User: What surface of the Bacillus protein YoqH does this minibinder cover?

Target sequence: MRQFIVALVICMNIVVNPYEAQASTSASLPCSVILNPLNKADKNAKGVALVYKVKLTASFPRTNISILGVHLPDPNTLGNYDTYEGFAFIPEKISWRFKLYPSEEDDGPTWAGRIDIITAEMKGVQIQVRPSNSKTEKLGLPVLTNSIKACK

Starting binder sequence: QKLPVKIDEDGDIVTIKFRGLTIRFSKEGNTFNFSLESDDDEDFEILIMALAELEKILIKKKNSDLTLDKVVKIFIKIVLELQ

Predicted starting complex, target first:
């Protein structure tokens, strides 16, 4: 009788323990992730994504992704493209795209932009920088990438 | 007339305009993309709530059986239910 009651209490504690592992990903924000070129011979291109929570209302938290990209090739060398976009997605599920804007520089501008309307959990999110055509809205192949798993 | 919207289809992109809001939906493989632009802060919250519910659906479902048209219809239904 007494050992059976103690075993029930231990089982309840064991059942509760899995919940702690599930909360670890949400506790890692704010964080940053380095965006690397997909072709490592494409040497100088780099970026960073800053990922943090924002609140629209008490019941409606949002996630912001801010991207900075440096040494990106001119979009027109990659195809019929004239700009860059940030692209965040969960494979086979959902994606978000947002414009990046070039700094005013003589050569090789820095590109920057953000999105602040994401309400999904960040688990499984991949972050990319892709060239884009501002008139047709077609996206090219990604030039920078990383996973939210690398966000520190 | 509960949702006076302009809907424009251009290939794989559906554009919905509602007041000062522009929403774009597309499908790339089995992944649905959307973007939102707003000139008016008031209507922005209703659409963010609707996008939140749509995001939950798209994450749970197997998207291979969903067409862009079905996703747009689901979104409009959610917007109407929130009003």
């Amino acid at each position: 009788m007494r050992q059976f009651i103690v075993a029930l209490v231990i089982c309840m504690n064991i059942v509760v323990n899995p919940y702690e592992a599930q909360a670890s990903t949400s506790a890692s924000l704010p964080c940053s992730v380095i965006l690397n070129p997909l072709n490592k011979a494409d040497k100088n291109a780099k970026g960073v994504a800053l990922v943090y929570k924002v609140k629209l209302t008490a019941s409606f938290p949002r996630t912001n992704i801010s991207i900075l990209g440096v040494h990106l090739p001119d979009p027109n060398t990659l195809g019929n493209y004239d700009t860059y976009e940030g692209f965040a997605f969960i494979p086979e599920k959902i994606s978000w795209r947002f414009k990046l804007y070039p700094s005013e520089e003589d050569d090789g501008p820095t590109w920057a932009g953000r999105i602040d309307i994401i309400t999904a959990e960040m688990k499984g999110v991949q972050i990319q920088v892709r060239p884009s055509n501002s008139k047709t809205e077609k996206l090219g192949l990604p030039v920078l990438t990383n996973s939210i798993k690398a966000c520190k | 007339q509960k949702l006076p919207v302009k809907i424009d289809e251009d290939g794989d992109i559906v554009t919905i305009k509602f007041r000062g809001l522009t929403i774009r939906f597309s499908k790339e493989g089995n992944t649905f993309n959307f973007s939102l632009e707003s000139d008016d802060d008031e209507d922005f919250e209703i659409l963010i709530m609707a996008l939140a519910e749509l995001e939950k659906i798209l994450i749970k479902k197997k998207n291979s059986d969903l067409t862009l048209d079905k996703v747009v219809k689901i979104f409009i239904k959610i917007v109407l239910e929130l009003q």

Advisor: The site centers on a target strand running through K93, I94, S95, W96 and R97. Around it lie other strand residues, including F87 and R130, and loops bearing F60, R62, I117 and T119, so the surface mixes hydrophobic and charged groups. Every structure and outcome here is computed, with no experimental measurement behind it.

User: Could F34I, in the binder's fourth strand, weaken the predicted interaction?

Advisor: Unlikely; it is predicted to strengthen it. The starting binder has no reliable docked position, whereas I34 rests against target I94 and forms a backbone hydrogen bond with S95. Beta-branched isoleucine favors strands and may fit here more easily than a bulky ring. This design becomes the parent sequence, the base for further edits.

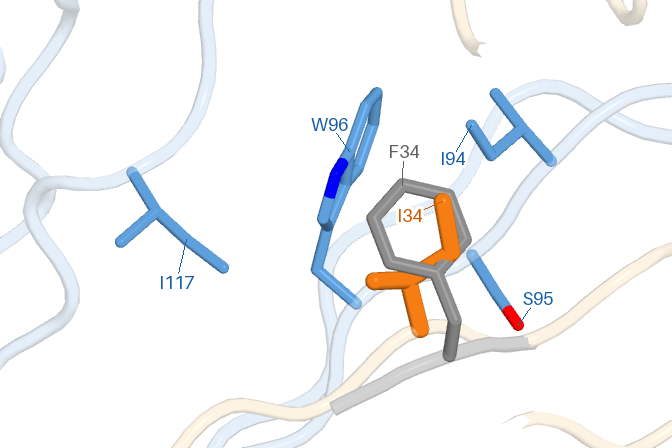
F34I near target I94, S95, W96 and I117, with the old side chain gray, the new one orange and target residues blue. Only one of the repeated predictions is pictured each time, with dashes for its possible hydrogen bonds; the text goes by what most predictions agree on, which may be fewer bonds.

User: Are L36M, I48E and N63V together expected to be affinity-enhancing or affinity-reducing?

Advisor: Expected to be neither, so the parent sequence stays. Strand residue 36 touches target I117 either way. In the first helix, I48 contacts target F60, R62 and I117, while E48 only grazes R62. Loop residue 63 trades a hydrogen bond to the target's K93 backbone for one to E92, and lies against both. Elsewhere, binder E28 gains a salt bridge to target R97 and binder T31 loses a hydrogen bond. Gains and losses may cancel.

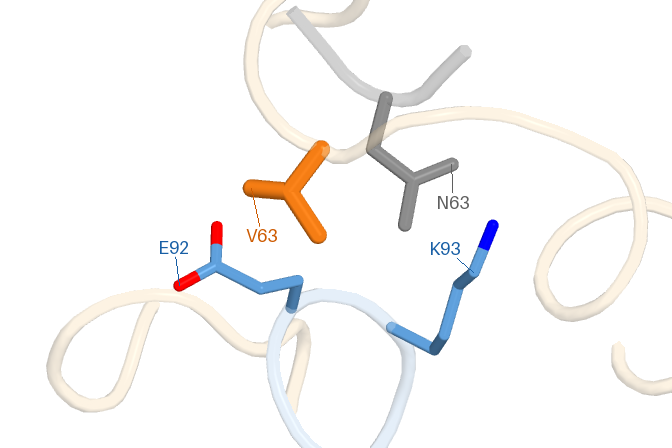
N63V beside target E92 and K93.

User: Can you tell me whether T31W improves or worsens predicted binding?

Advisor: It worsens it in the model. T31, in the fourth strand, hydrogen-bonds to the backbone of target E92 and sits against K93, I94 and S95. With tryptophan, no dependable complex emerges. The large ring probably cannot fit where a small polar side chain does.

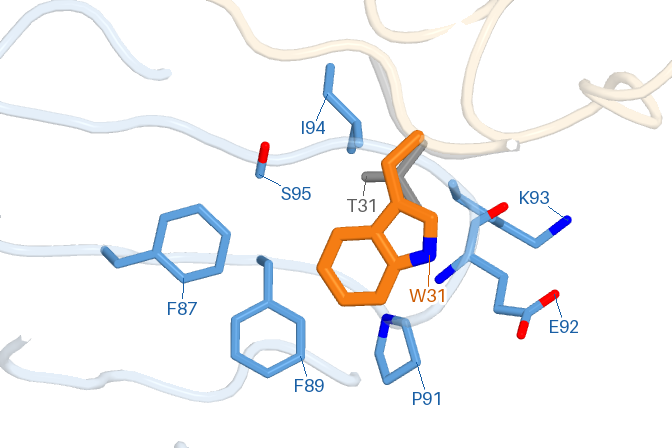
T31W among target E92, K93, I94 and S95.

User: Is combining I34F, E53K and T67S expected to increase affinity?

Advisor: No; a decrease is expected, and the docking becomes uncertain. Neither helix residue E53 nor loop residue T67 has a steady target contact, while I34 meets target I94 and S95. Restoring the starting phenylalanine is the likeliest cause, though the other edits may contribute.

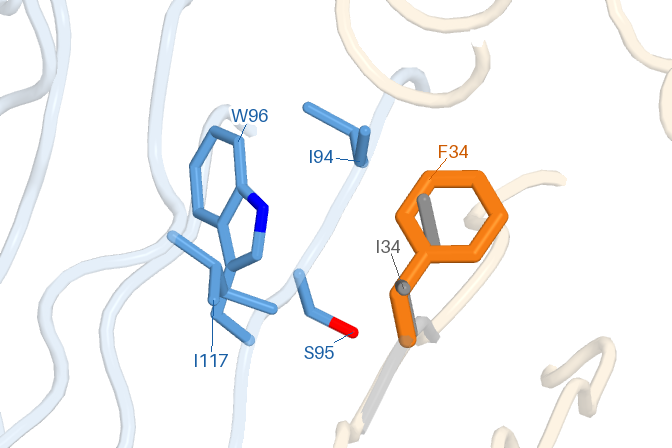
I34F laid onto the parent's pose, near target I94, S95, W96 and I117.

User: Is the E55L variant a predicted improvement over the parent sequence?

Advisor: No, it is predicted to be a large step backward. From the first helix, E55 nestles against target I94, W96 and T119, hydrogen-bonding to W96, T119 and the backbone of T119 and A120. Leucine's side chain cannot make such bonds, which plausibly explains why the model no longer places the binder reliably.

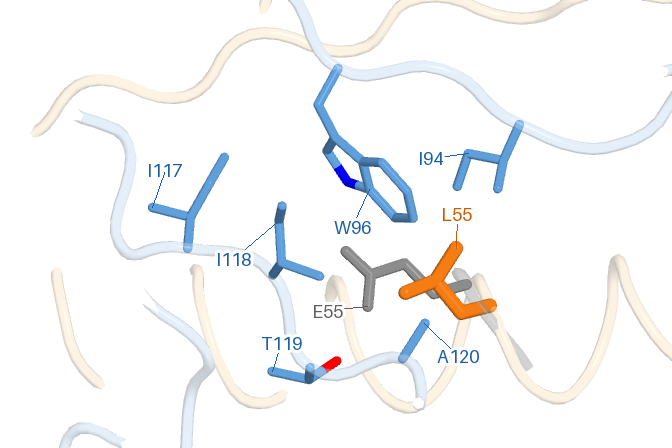
E55L laid onto the parent's pose, near target I94, W96, T119 and A120.

User: Say whether E45V, I48V and L51N together raise predicted binding.

Advisor: They don't; predicted binding falls sharply, with no settled arrangement. All three lie in the first helix. E45 has no steady target contact, I48 meets target F60, R62 and I117, and L51 brushes I117 and T119. Valine is a poor helix former and asparagine removes hydrophobic surface, so the helix itself may suffer, but no single edit can be blamed.

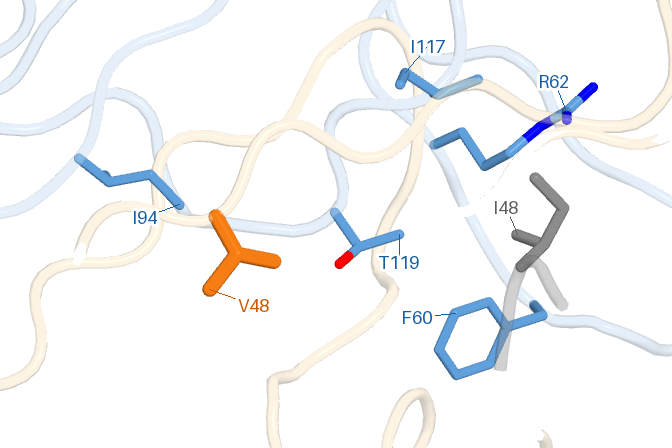
I48V laid onto the parent's pose, near target F60, R62 and I117.

User: Could E55M weaken the predicted interaction?

Advisor: Yes, it likely weakens it greatly, leaving the binder's placement in doubt. Methionine is long and flexible but lacks the carboxylate with which E55 can hydrogen-bond around target W96, T119 and A120. Taken with leucine's result, this suggests that the site needs polar partners more than hydrophobic filling.

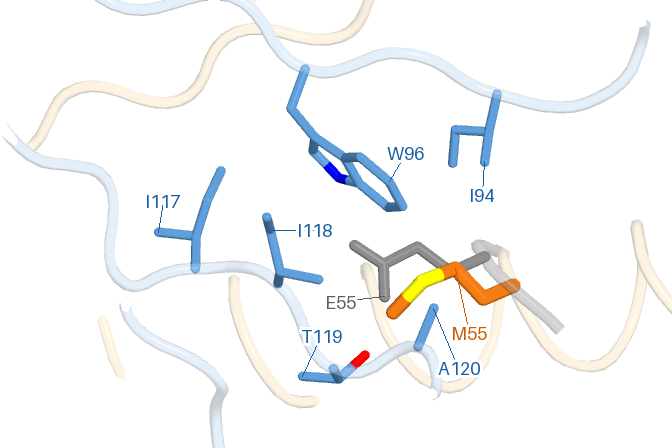
E55M laid onto the parent's pose, near target W96, T119 and A120.

User: Is L58N expected to be affinity-enhancing or affinity-reducing?

Advisor: Expected to be strongly reducing. L58, in the first helix, leans on target I94, as binder I34 and E55 do. With asparagine, no convincing complex forms. A polar amide is probably a poor cover for that hydrophobic side chain.

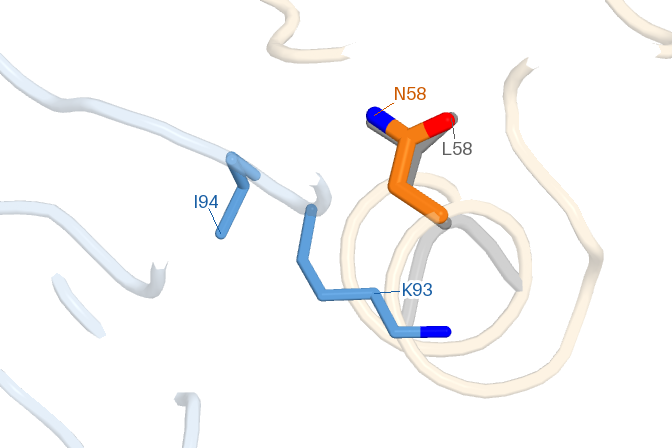
L58N beside target K93 and I94.

User: Can you tell me whether N30V, N33S and L58E together improve or worsen predicted binding?

Advisor: They worsen it greatly in the model, and the docking is unresolved. In the parent sequence, loop residue N30 hydrogen-bonds to target E92, strand residue N33 hydrogen-bonds to S95 and touches R97, and L58 covers I94. A charge at 58 fits the idea that polar groups are unwelcome there, but any of these edits could contribute.

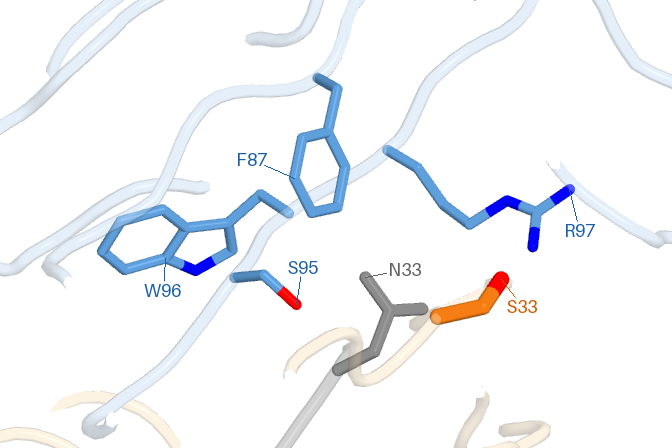
N33S near target F87, S95 and R97.

User: Is M49A expected to increase affinity?

Advisor: No; essentially no change is expected, and the parent sequence keeps methionine. M49, in the first helix, only skims target F60, while alanine sits against that ring. The long side chain apparently adds little.

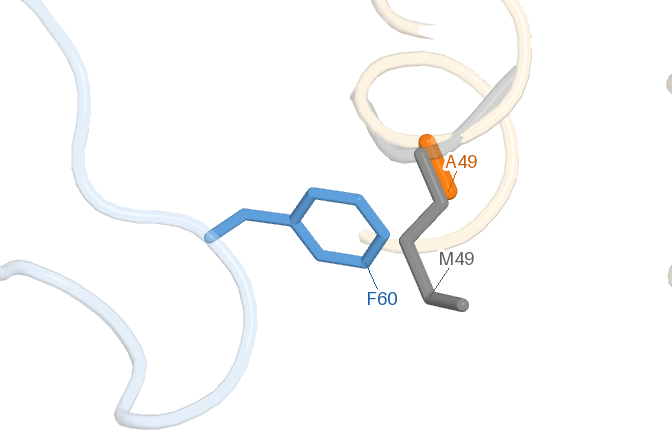
M49A beside target F60.

User: Is the variant with E37R, D43G and E45D a predicted improvement over the parent sequence?

Advisor: No, it is a predicted step backward, with no trustworthy placement. Strand residue E37 forms a salt bridge with target K99, loop residue D43 forms one with R62, and E45 has no steady partner. Arginine brings like charges together and glycine removes an acid, so lost charge pairing is a reasonable, though unisolated, explanation.

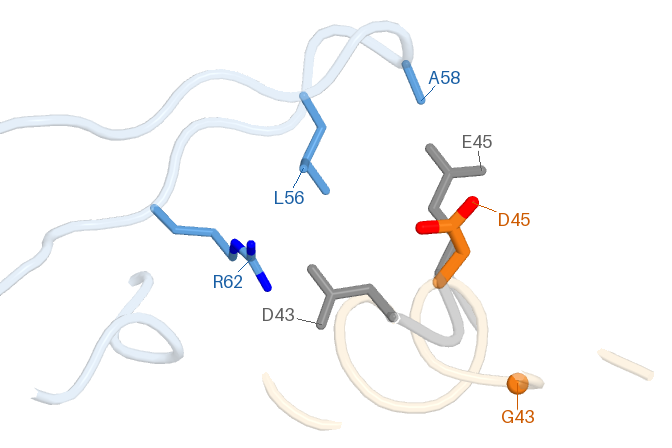
E45D and D43G laid onto the parent's pose, near target L56, A58 and R62.

User: Say whether N33H raises predicted binding.

Advisor: It does, by a large predicted margin, and this design becomes the parent sequence. Like asparagine, histidine hydrogen-bonds to target S95 and touches R97. It gives up a bond to the S95 backbone but adds contact with F87 and L139, suggesting that a polar ring suits this mixed patch. Binder I34 also gains a backbone hydrogen bond to target R97, binder S35 meets R97, and binder E28 forms a salt bridge with target R130.

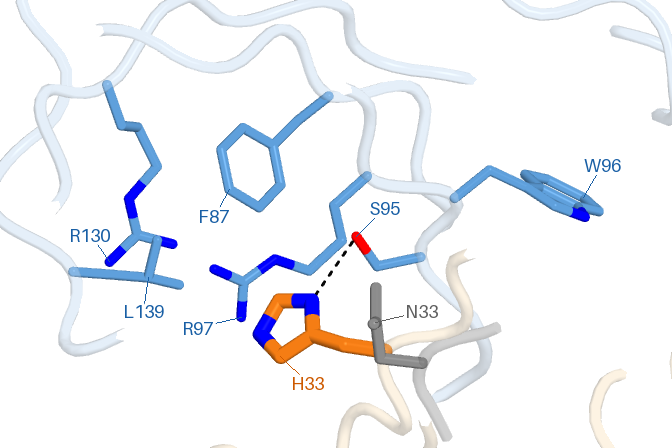
N33H among target F87, S95, R97 and L139.

User: Could I34H weaken the predicted interaction?

Advisor: Yes, it likely weakens it greatly. H34 keeps isoleucine's contact with target I94 and its backbone bonds to S95 and R97, and even adds hydrogen bonds to W96 and the S95 backbone. Binder H33 does lose contact with R97, but the contacts alone don't explain so large a drop. Since phenylalanine also fares poorly, this position may prefer a branched aliphatic group to a ring.

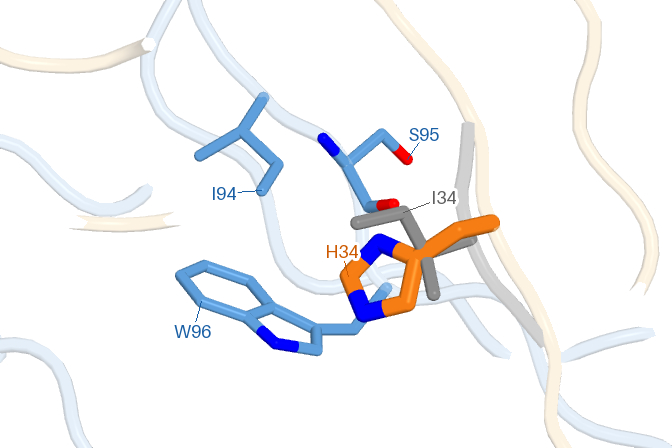
I34H beside target I94, S95 and W96.

User: Is E28Q expected to be affinity-enhancing or affinity-reducing?

Advisor: Expected to be strongly reducing. E28, in the third strand, forms a salt bridge with target R130. Glutamine has nearly the same shape without the charge, and the model loses any clear docking, so the negative charge appears to matter.

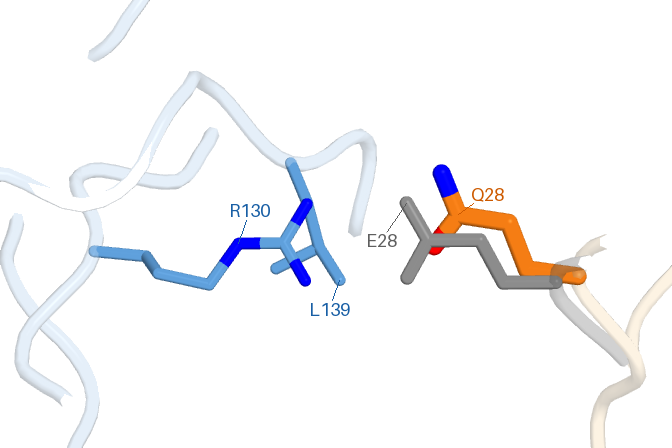
E28Q laid onto the parent's pose, near target R130 and L139.

User: Can you tell me whether V5I, R24K and I48E together improve or worsen predicted binding?

Advisor: They improve it in the model, and all three enter the parent sequence. Loop residue 5 has no steady target contact either way, and strand residue 24 keeps its salt bridge to target E137. Residue 48 exchanges contact with target R62 and I117 for a salt bridge to R62, while binder E37 settles against target K99. The new charge pair may help, but it isn't isolated, and I48E also appears in an earlier neutral design.

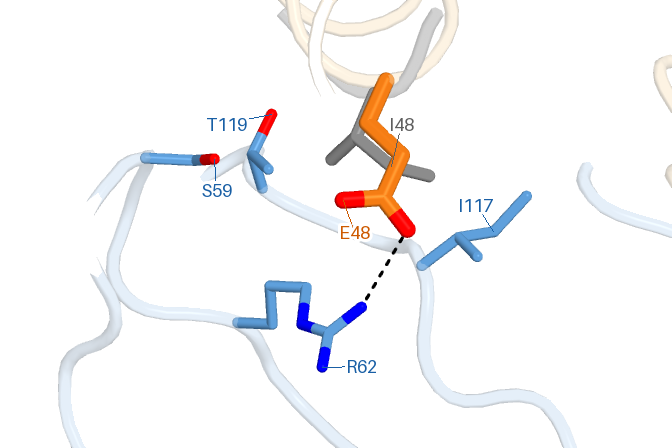
I48E near target R62, I117 and T119.

User: Is combining N30A, E37D and E48I expected to increase affinity?

Advisor: No; a large decrease is expected, and the binder's position becomes unreliable. Alanine cannot keep N30's side-chain chemistry toward target E92, aspartate shortens E37's reach toward K99, and isoleucine removes E48's salt bridge with R62. Earlier parent sequences dock with I48, so that reversal alone probably isn't the whole explanation.

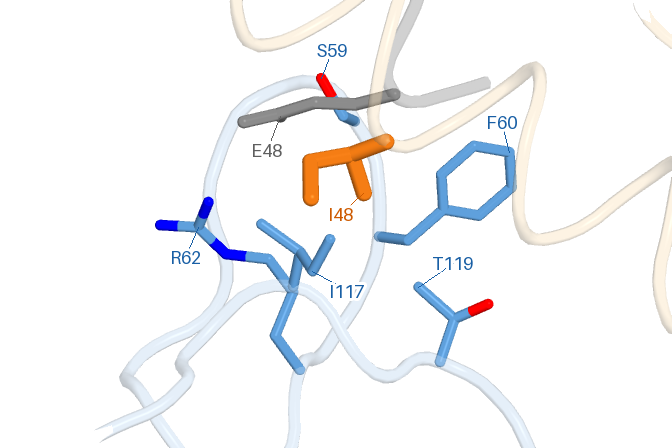
E48I laid onto the parent's pose, near target F60, R62 and I117.

User: Which design comes out best overall?

Advisor: The one carrying V5I, R24K, N33H, F34I and I48E. It is predicted to bind far better than the start, with a well-defined modelled interface.

Final binder sequence: QKLPIKIDEDGDIVTIKFRGLTIKFSKEGNTFHISLESDDDEDFEILEMALAELEKILIKKKNSDLTLDKVVKIFIKIVLELQ

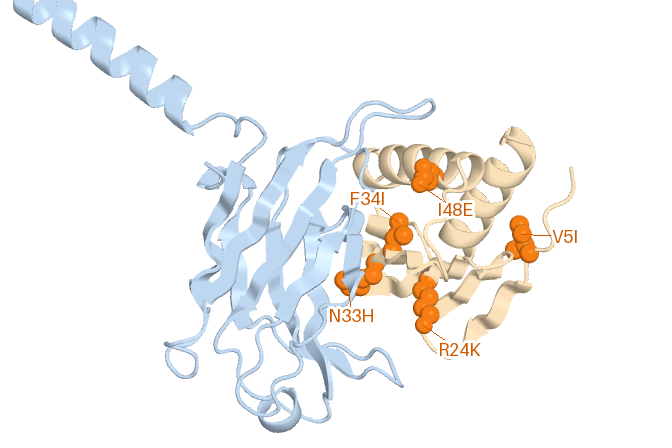
The whole final complex, with the target pale blue, the binder pale orange and side chains that differ from the start as orange spheres.

User: What does this target want from a binder?

Advisor: The predictions favor a binder strand that pairs, through the backbones of residues 32 and 34, with target K93, S95 and R97. Along it, they favor small threonine at 31, histidine at 33 against target F87, S95 and L139, and isoleucine at 34 against I94. On the helix, they favor hydrophobic leucine at 58, also covering target I94, and glutamate at 55 to hydrogen-bond with W96, T119 and A120. Position 49 tolerates alanine.

Around this core, they favor complementary charges, most clearly binder E28 opposite target R130. Binder E37 with target K99, E48 with R62, and K24 with E137 fit the pattern, although their evidence comes only from combined edits. The predictions argue against a bulky side chain at 31, rings at 34, hydrophobic replacements at 55, polar ones at 58, and removing the charge at 28.